User: A tryptophan sits among the nonpolar side chains at this site on an S26 family signal peptidase from Actinomycetes. What does a nanobody need to bind there?

Target: MIRIAVVDGSSMAPTLRDGDRVLVRRTRRVRRGDITLIAMPAGWILKRVTGLPGDAGVPPGTYHVLGDNADASIDSREFGCVPAAWVYGVVVRLMASSSKPVSG

Starting nanobody: EVQLVESGGGLVQAGDSLRLSCTASGRTISTRFVAWFRQAPGKEREFVSVILVRFGSTDYADSVRGRFSISADSAKNTVYLQMNSLKPEDTAVYYCAVRDPGSVGSPYGPDGYAHWGQGTQVTVSS

A model of the two together, with the target as the first chain:
Amino acid sequence: MIRIAVVDGSSMAPTLRDGDRVLVRRTRRVRRGDITLIAMPAGWILKRVTGLPGDAGVPPGTYHVLGDNADASIDSREFGCVPAAWVYGVVVRLMASSSKPVSG
Amino acid sequence: EVQLVESGGGLVQAGDSLRLSCTASGRTISTRFVAWFRQAPGKEREFVSVILVRFGSTDYADSVRGRFSISADSAKNTVYLQMNSLKPEDTAVYYCAVRDPGSVGSPYGPDGYAHWGQGTQVTVSS
């Protein structure tokens, strides 16, 4: 299953900027370096997986996740590894941001 | 240093509801995992529920899923556990715990948590 997500915020900058559109594949198969869409009751967040189960300090069934923009990201530096069950899928491609003119 | 105080425990009958509170002082819990664990006499502490407060993400042990609900009020630095349809098997001391920044332990395991409350007793009679 593939869906389009619109990036909200700057935690993945400069890799993904506010307003960017990304293709997300729903999957539980996650590799190191994947950007994941993590489903939350109040919305979703995007973070890069930097630690997998089996790495030192990464418990089974969890991922260590970071935003690419450390100054603007609340991530595993603050809350530690997240349960793998919270991951919806992985970003497979960055699409261009909308080129439509800004309407008043 | 963060300090945690649980409240809301008591003696109730099977089928009743209770709401537990865990209020933190000393540090905000808004960017942290906060969890409830419980311990029955002669047993190890077991995971009940967890919330990542900033994002409202939650999970539950299978034995309580659908009956218990965890929530937070960041302005009050407080996490709640709403316990519905209580069973005698839910009888335990309930502890809240806060995960430290950079913890390498699982949010589902007690070893992932450095700060614990004193506990509040919940007793469910049949």
């Amino acid at each position: 299953m593939i869906r389009i997500a619109v990036v909200d915020g700057s935690s993945m900058a400069p890799t993904l900027r506010d307003g960017d559109r990304v293709l997300v594949r729903r999957t539980r198969r996650v590799r190191r370096g994947d950007i994941t869409l993590i489903a939350m009751p109040a919305g979703w967040i995007l973070k890069r997986v930097t630690g997998l189960p089996g790495d030192a300090g990464v418990p089974p069934g969890t991922y260590h996740v970071l935003g690419d923009n450390a100054d603007a990201s609340i991530d595993s530096r603050e809350f530690g590894c997240v349960p793998a069950a919270w991951v919806y899928g992985v970003v497979v491609r960055l699409m261009a941001s909308s080129s439509k003119p800004v309407s008043g | 240093e963060v300090q945690l105080v649980e409240s809301g425990g008591g003696l109730v009958q099977a089928g009743d509801s209770l709401r537990l509170s865990c209020t933190a002082s000393g540090r905000t819990i808004s960017t942290r995992f906060v969890a409830w664990f419980r311990q029955a006499p002669g047993k190890e502490r077991e995971f009940v529920s967890v919330i990542l407060v900033r994002f409202g993400s939650t999970d539950y042990a299978d034995s309580v899923r659908g009956r218990f609900s965890i929530s937070a009020d960041s302005a009050k630095n407080t996490v709640y556990l709403q316990m519905n349809s209580l069973k005698p098997e839910d009888t335990a001391v309930y502890y809240c715990a806060v995960r430290d920044p950079g913890s390498v332990g699982s949010p589902y395991g007690p070893d992932g948590y450095a700060h614990w409350g004193q506990g509040t007793q919940v007793t469910v009679s049949s």

Model: Every structure and binding verdict here comes from computation rather than experiment. Numbering runs sequentially along each chain, not by an antibody scheme. That tryptophan, target W86, initially touches binder F33, L52 and S57. Each mutant is compared with the baseline, the best design so far.

User: Binder T31 touches target I74 and hydrogen-bonds to E78, while binder Y108 meets target P83. Is the effect of T31->S/Y108->G on affinity positive, negative or null?

Model: Strongly negative, by prediction. No reliable pose emerges, perhaps because both swaps remove packing surface.

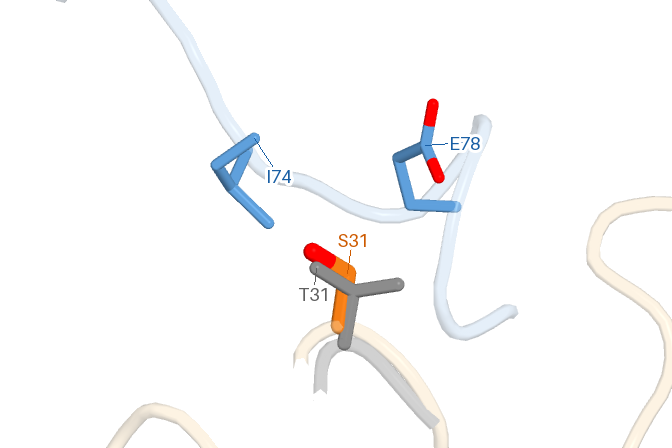
T31->S beside target I74 and E78, with the old side chain gray, the new orange and the target blue. Throughout, dashed lines are the polar contacts of just the one model drawn; some don't hold up in repeat predictions, and the text doesn't count them.

User: Binder F33 contacts target F79, V82, P83 and W86; binder G105 grazes target P59. With F33->Y/G105->A, would binding suffer?

Model: Yes, predicted binding suffers badly. The pose is uncertain; a hydroxyl may suit that nonpolar patch poorly.

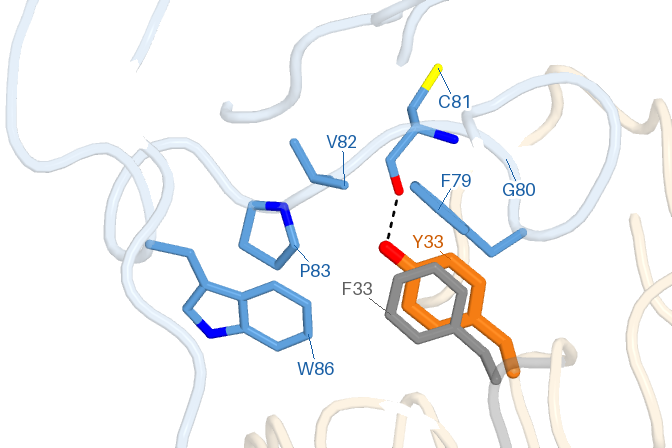
F33->Y with target F79, V82, P83 and W86.

User: Binder F55 lies against target M40, I45, I74 and F79, and binder Y108 against target P83. Could F55->Y/Y108->W boost affinity?

Model: Yes, a large boost is predicted, making this the baseline. Y55 keeps target M40, I45 and F79, hydrogen-bonds to I74's backbone, and forms a backbone-to-backbone bond with A42. W108 spans target T62 and P83, and binder R32 gains a salt bridge to target E78. Added hydrogen bonding and a broader ring may both contribute.

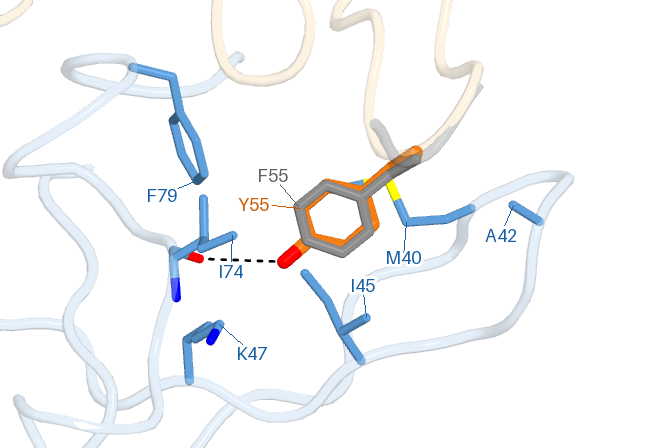
F55->Y with target M40, A42, I45, I74 and F79.

User: Binder F33 occupies its nonpolar patch, and W108 covers target T62 and P83. Does F33->S/W108->Y help or hurt?

Model: It hurts predicted binding greatly, leaving no dependable pose. Both smaller side chains probably sacrifice packing.

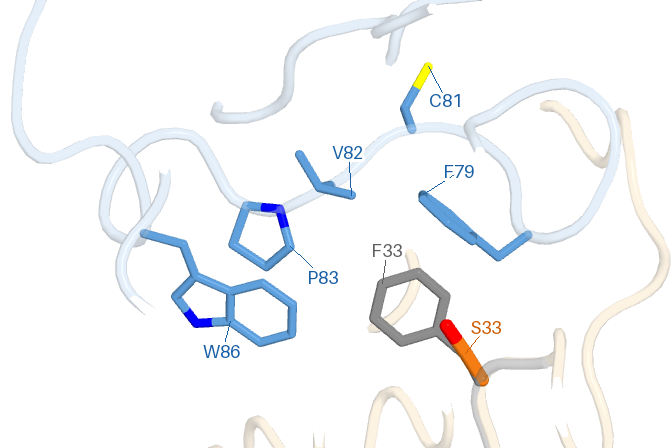
F33->S, overlaid on the baseline pose, with target F79, V82 and W86.

User: Binder S57 touches target W86, and binder V104 touches target G57. Does S57->I/V104->Y reduce the hold?

Model: Yes, the modelled hold drops sharply. Placement is unresolved, but isoleucine's early branch or tyrosine's bulk might crowd the interface.

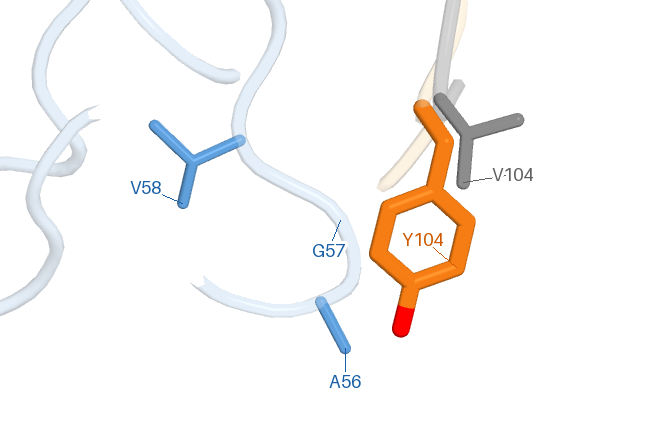
V104->Y, overlaid on the baseline pose, with target A56, G57 and V58.

User: Binder R99 hydrogen-bonds to target C81's backbone, and binder S57 meets target W86. Is S57->D/R99->H positive, negative or null?

Model: Very negative for computed affinity, with no trustworthy pose. Histidine may fall short of that backbone, or aspartate may dislike its nonpolar surroundings.

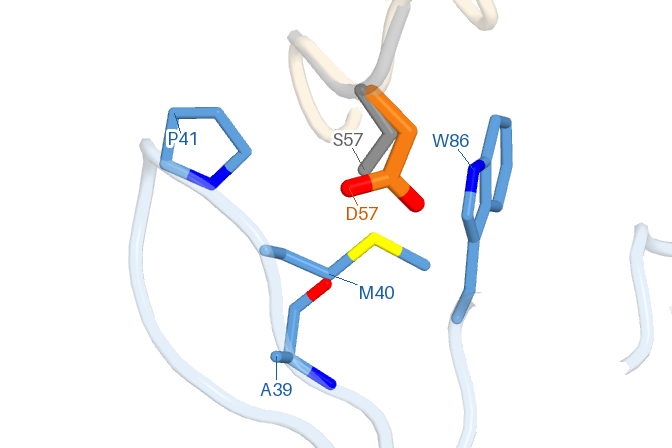
S57->D, overlaid on the baseline pose, with target M40 and W86.

User: Binder T58 brushes target W86, and binder S106 rests on target P59. Would binding suffer with T58->D/S106->Y?

Model: Yes, severely, in the prediction. Without a settled pose, contacts cannot say whether charge or bulk is responsible.

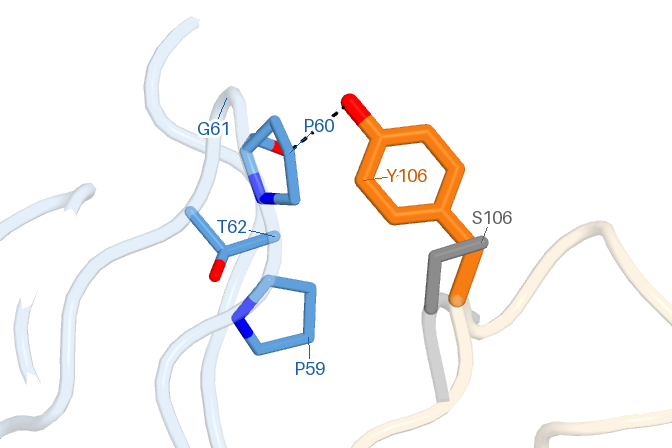
S106->Y with target P59, P60, G61 and T62.

User: Could F33->Y/S106->N boost binding, changing the residues against target F79's patch and P59?

Model: No, expected binding falls steeply, and the pose is unclear. Y33 has now fared badly with two different partners, which casts suspicion on it without isolating it.

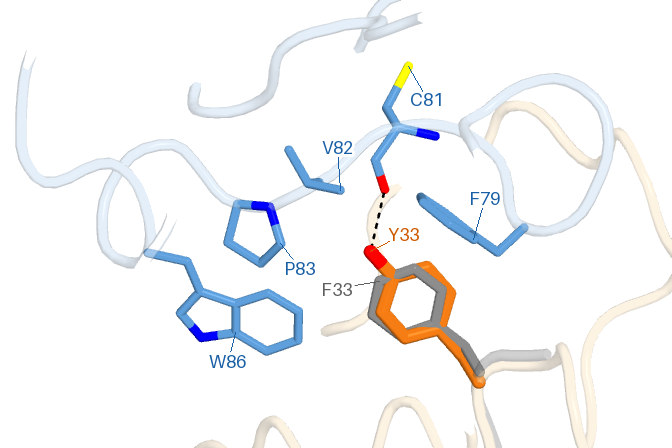
F33->Y with target F79, C81, V82 and W86.

User: Binder L52 contacts target F79 and W86, and binder R54 contacts target I74. Does L52->F/R54->H help or hurt?

Model: It hurts modelled binding heavily. No convincing arrangement appears; rigid rings may fit poorly where flexible chains sat.

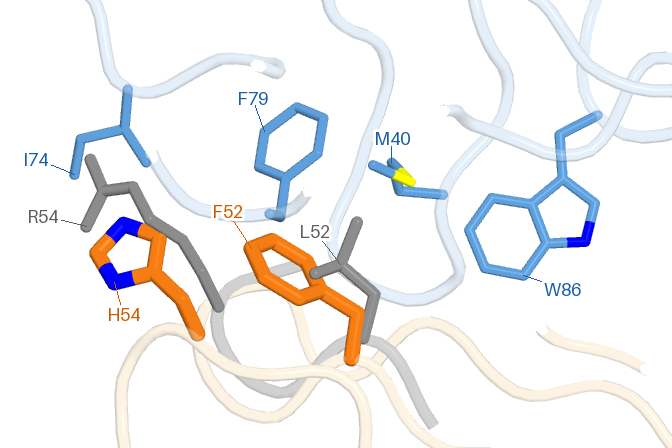
L52->F/R54->H with target M40, I74, F79 and W86.

User: Binder R32 bonds to target E78's side chain and backbone, while binder F33 meets target F79 and W86. Does R32->Y/F33->W loosen the hold?

Model: Yes, the predicted hold is far weaker, with no clear pose. Tyrosine cannot keep the salt bridge, and tryptophan may be too large.

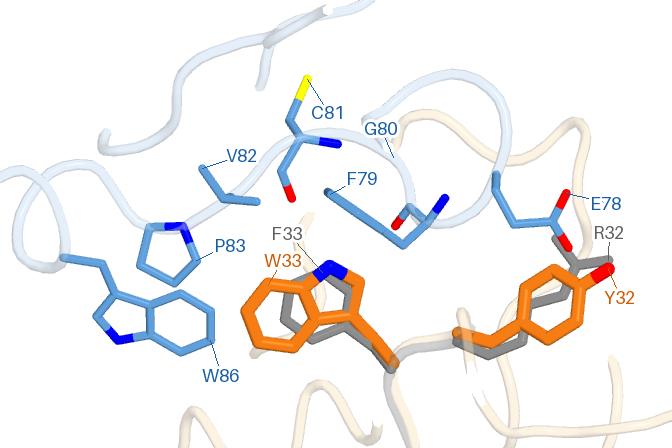
R32->Y/F33->W, overlaid on the baseline pose, with target E78, F79 and W86.

User: Binder S57 touches target W86, and binder S103 skims target G57. Is S57->Y/S103->V positive, negative or null?

Model: Negative for predicted affinity. Y57 still meets target W86, but V103 makes no lasting contact. Binder P101 gains target R77, while binder F33 loses target P83 and binder P107 loses target T62, suggesting a less favorable seating.

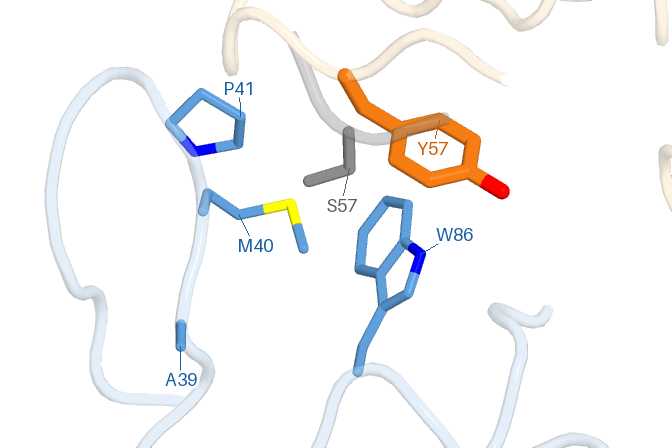
S57->Y with target M40, P41 and W86.

User: Binder F33 and S57 both touch target W86. If F33->L/S57->D were made, would binding suffer?

Model: Yes, computed binding suffers. D57 reaches target M40 and W86, but L33 keeps only W86, and binder Y55 loses target F79 and A42. Thinner coverage of the nonpolar patch is a plausible cause.

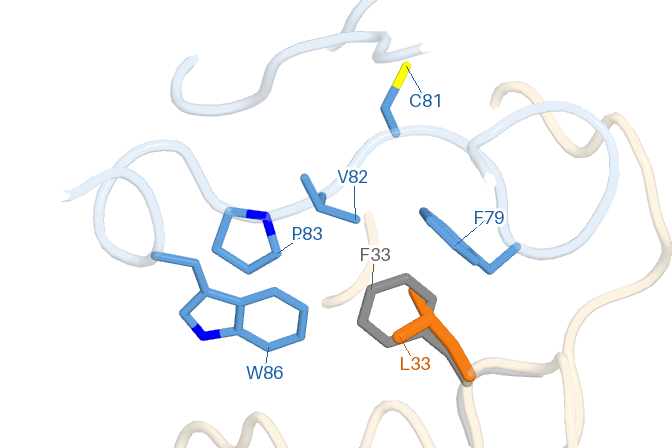
F33->L with target F79, V82, P83 and W86.

User: Could L52->K/R54->L boost affinity, replacing the leucine on target F79 and W86 and the arginine on target I74?

Model: No, a large loss is predicted, and no credible pose remains. Burying lysine's charge could be costly, though either swap may matter.

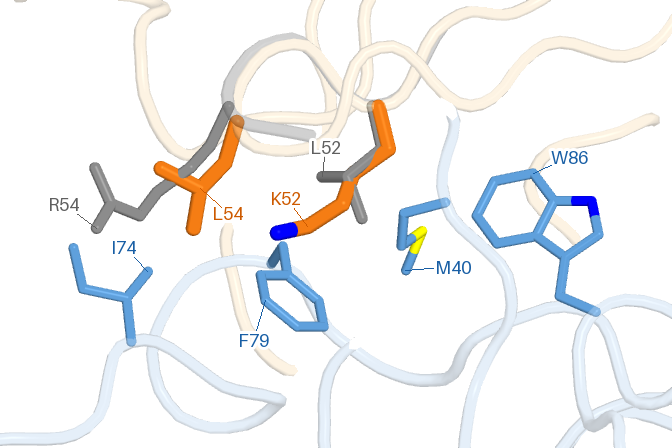
L52->K/R54->L, overlaid on the baseline pose, with target I74, F79 and W86.

User: Binder T31 and R54 touch target I74, and T31 also hydrogen-bonds to target E78. Does T31->L/R54->K help or hurt?

Model: It hurts predicted binding. K54 retains target I74, while L31 touches only target E78, without the hydrogen bond. Those losses may outweigh a new backbone hydrogen bond from binder T58 to target W86.

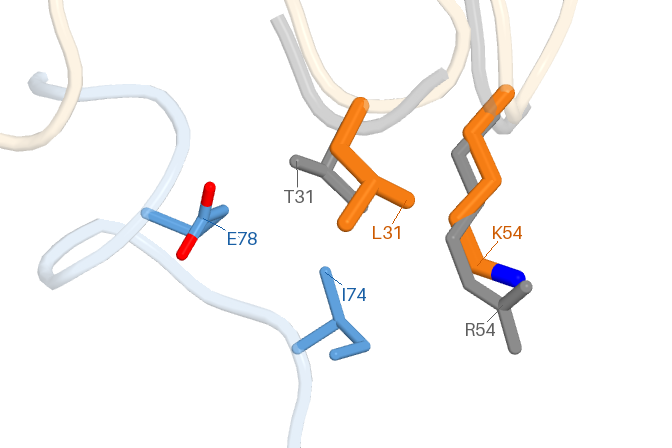
T31->L/R54->K with target I74 and E78.

User: Binder T31 meets target I74 and E78, and binder S57 meets target W86. Does T31->N/S57->L reduce the hold?

Model: No, the modelled hold becomes firmer, and this becomes the baseline. N31 touches both of its predecessor's partners, and L57 spans target I38, M40 and W86. The hydrogen bonds from binder 31 to target E78 and binder Y55 to target A42 disappear. Wider nonpolar packing may compensate. Binder T58 also bonds to target W86, but it did so in weaker mutants too.

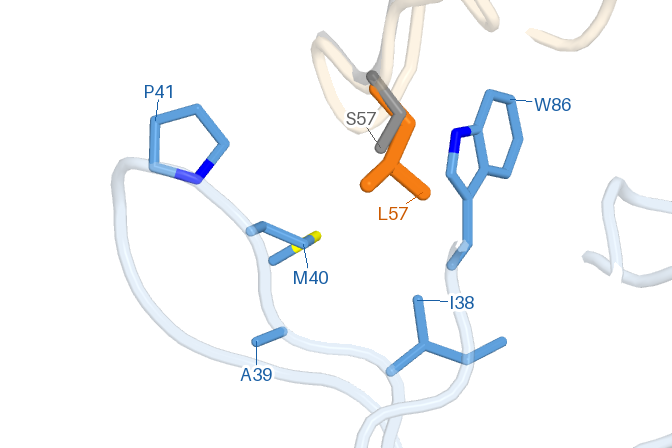
S57->L with target I38, M40 and W86.

User: Binder F33 contacts target F79, V82, P83 and W86, while binder G56 scarcely reaches target P41. Is F33->M/G56->D positive, negative or null?

Model: Positive for predicted affinity, so both swaps are kept. M33 retains target F79, V82 and W86, and D56 settles against target P41, although binder R99 loses its bond to target C81. Flexible methionine may mould to the patch while aspartate adds contact, but their effects are not separated.

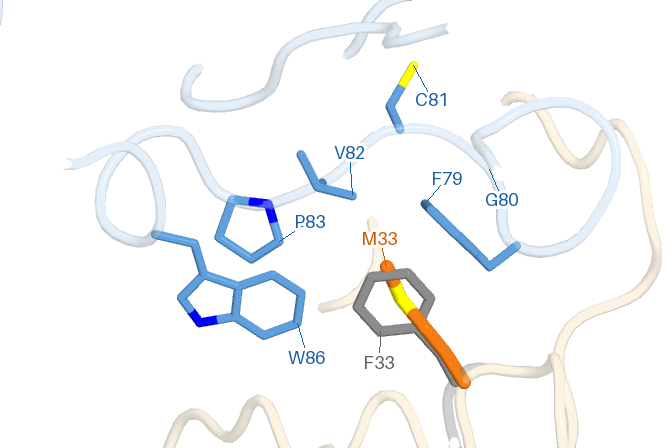
F33->M with target F79, V82, P83 and W86.

User: Which design comes out best?

Model: The one carrying T31->N/F33->M/F55->Y/G56->D/S57->L/Y108->W, predicted to bind far better than the start, with a confidently modelled interface.

Its sequence: EVQLVESGGGLVQAGDSLRLSCTASGRTISNRMVAWFRQAPGKEREFVSVILVRYDLTDYADSVRGRFSISADSAKNTVYLQMNSLKPEDTAVYYCAVRDPGSVGSPWGPDGYAHWGQGTQVTVSS

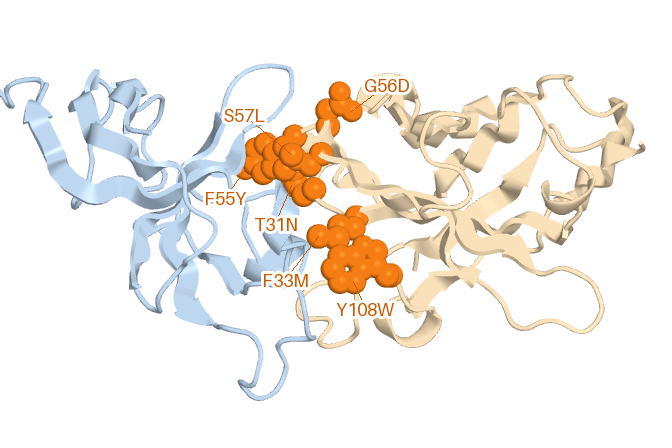
The whole complex, with the target pale blue, the binder pale orange and changed side chains as orange spheres.

User: What does this target want from a binder?

Model: The predictions favor flexible nonpolar side chains around target W86: binder M33 and L52 also cover target F79, and binder L57 reaches target I38 and M40. They favor tyrosine at binder 55 for packing plus hydrogen bonding, and a broad aromatic at 108 against target G61, T62 and P83. Nearby, they favor a compact polar residue at binder 31, arginine at 32 for target E78, and aspartate at binder 56 against target P41.

They disfavor mutants with tyrosine, tryptophan, serine or leucine at binder 33, a ring or charge at 52, or tyrosine at 104 or 106. Hydrophobicity alone seems insufficient, since the mutant with isoleucine at 57 fares badly. Because all swaps come in pairs, each single-position preference remains an inference.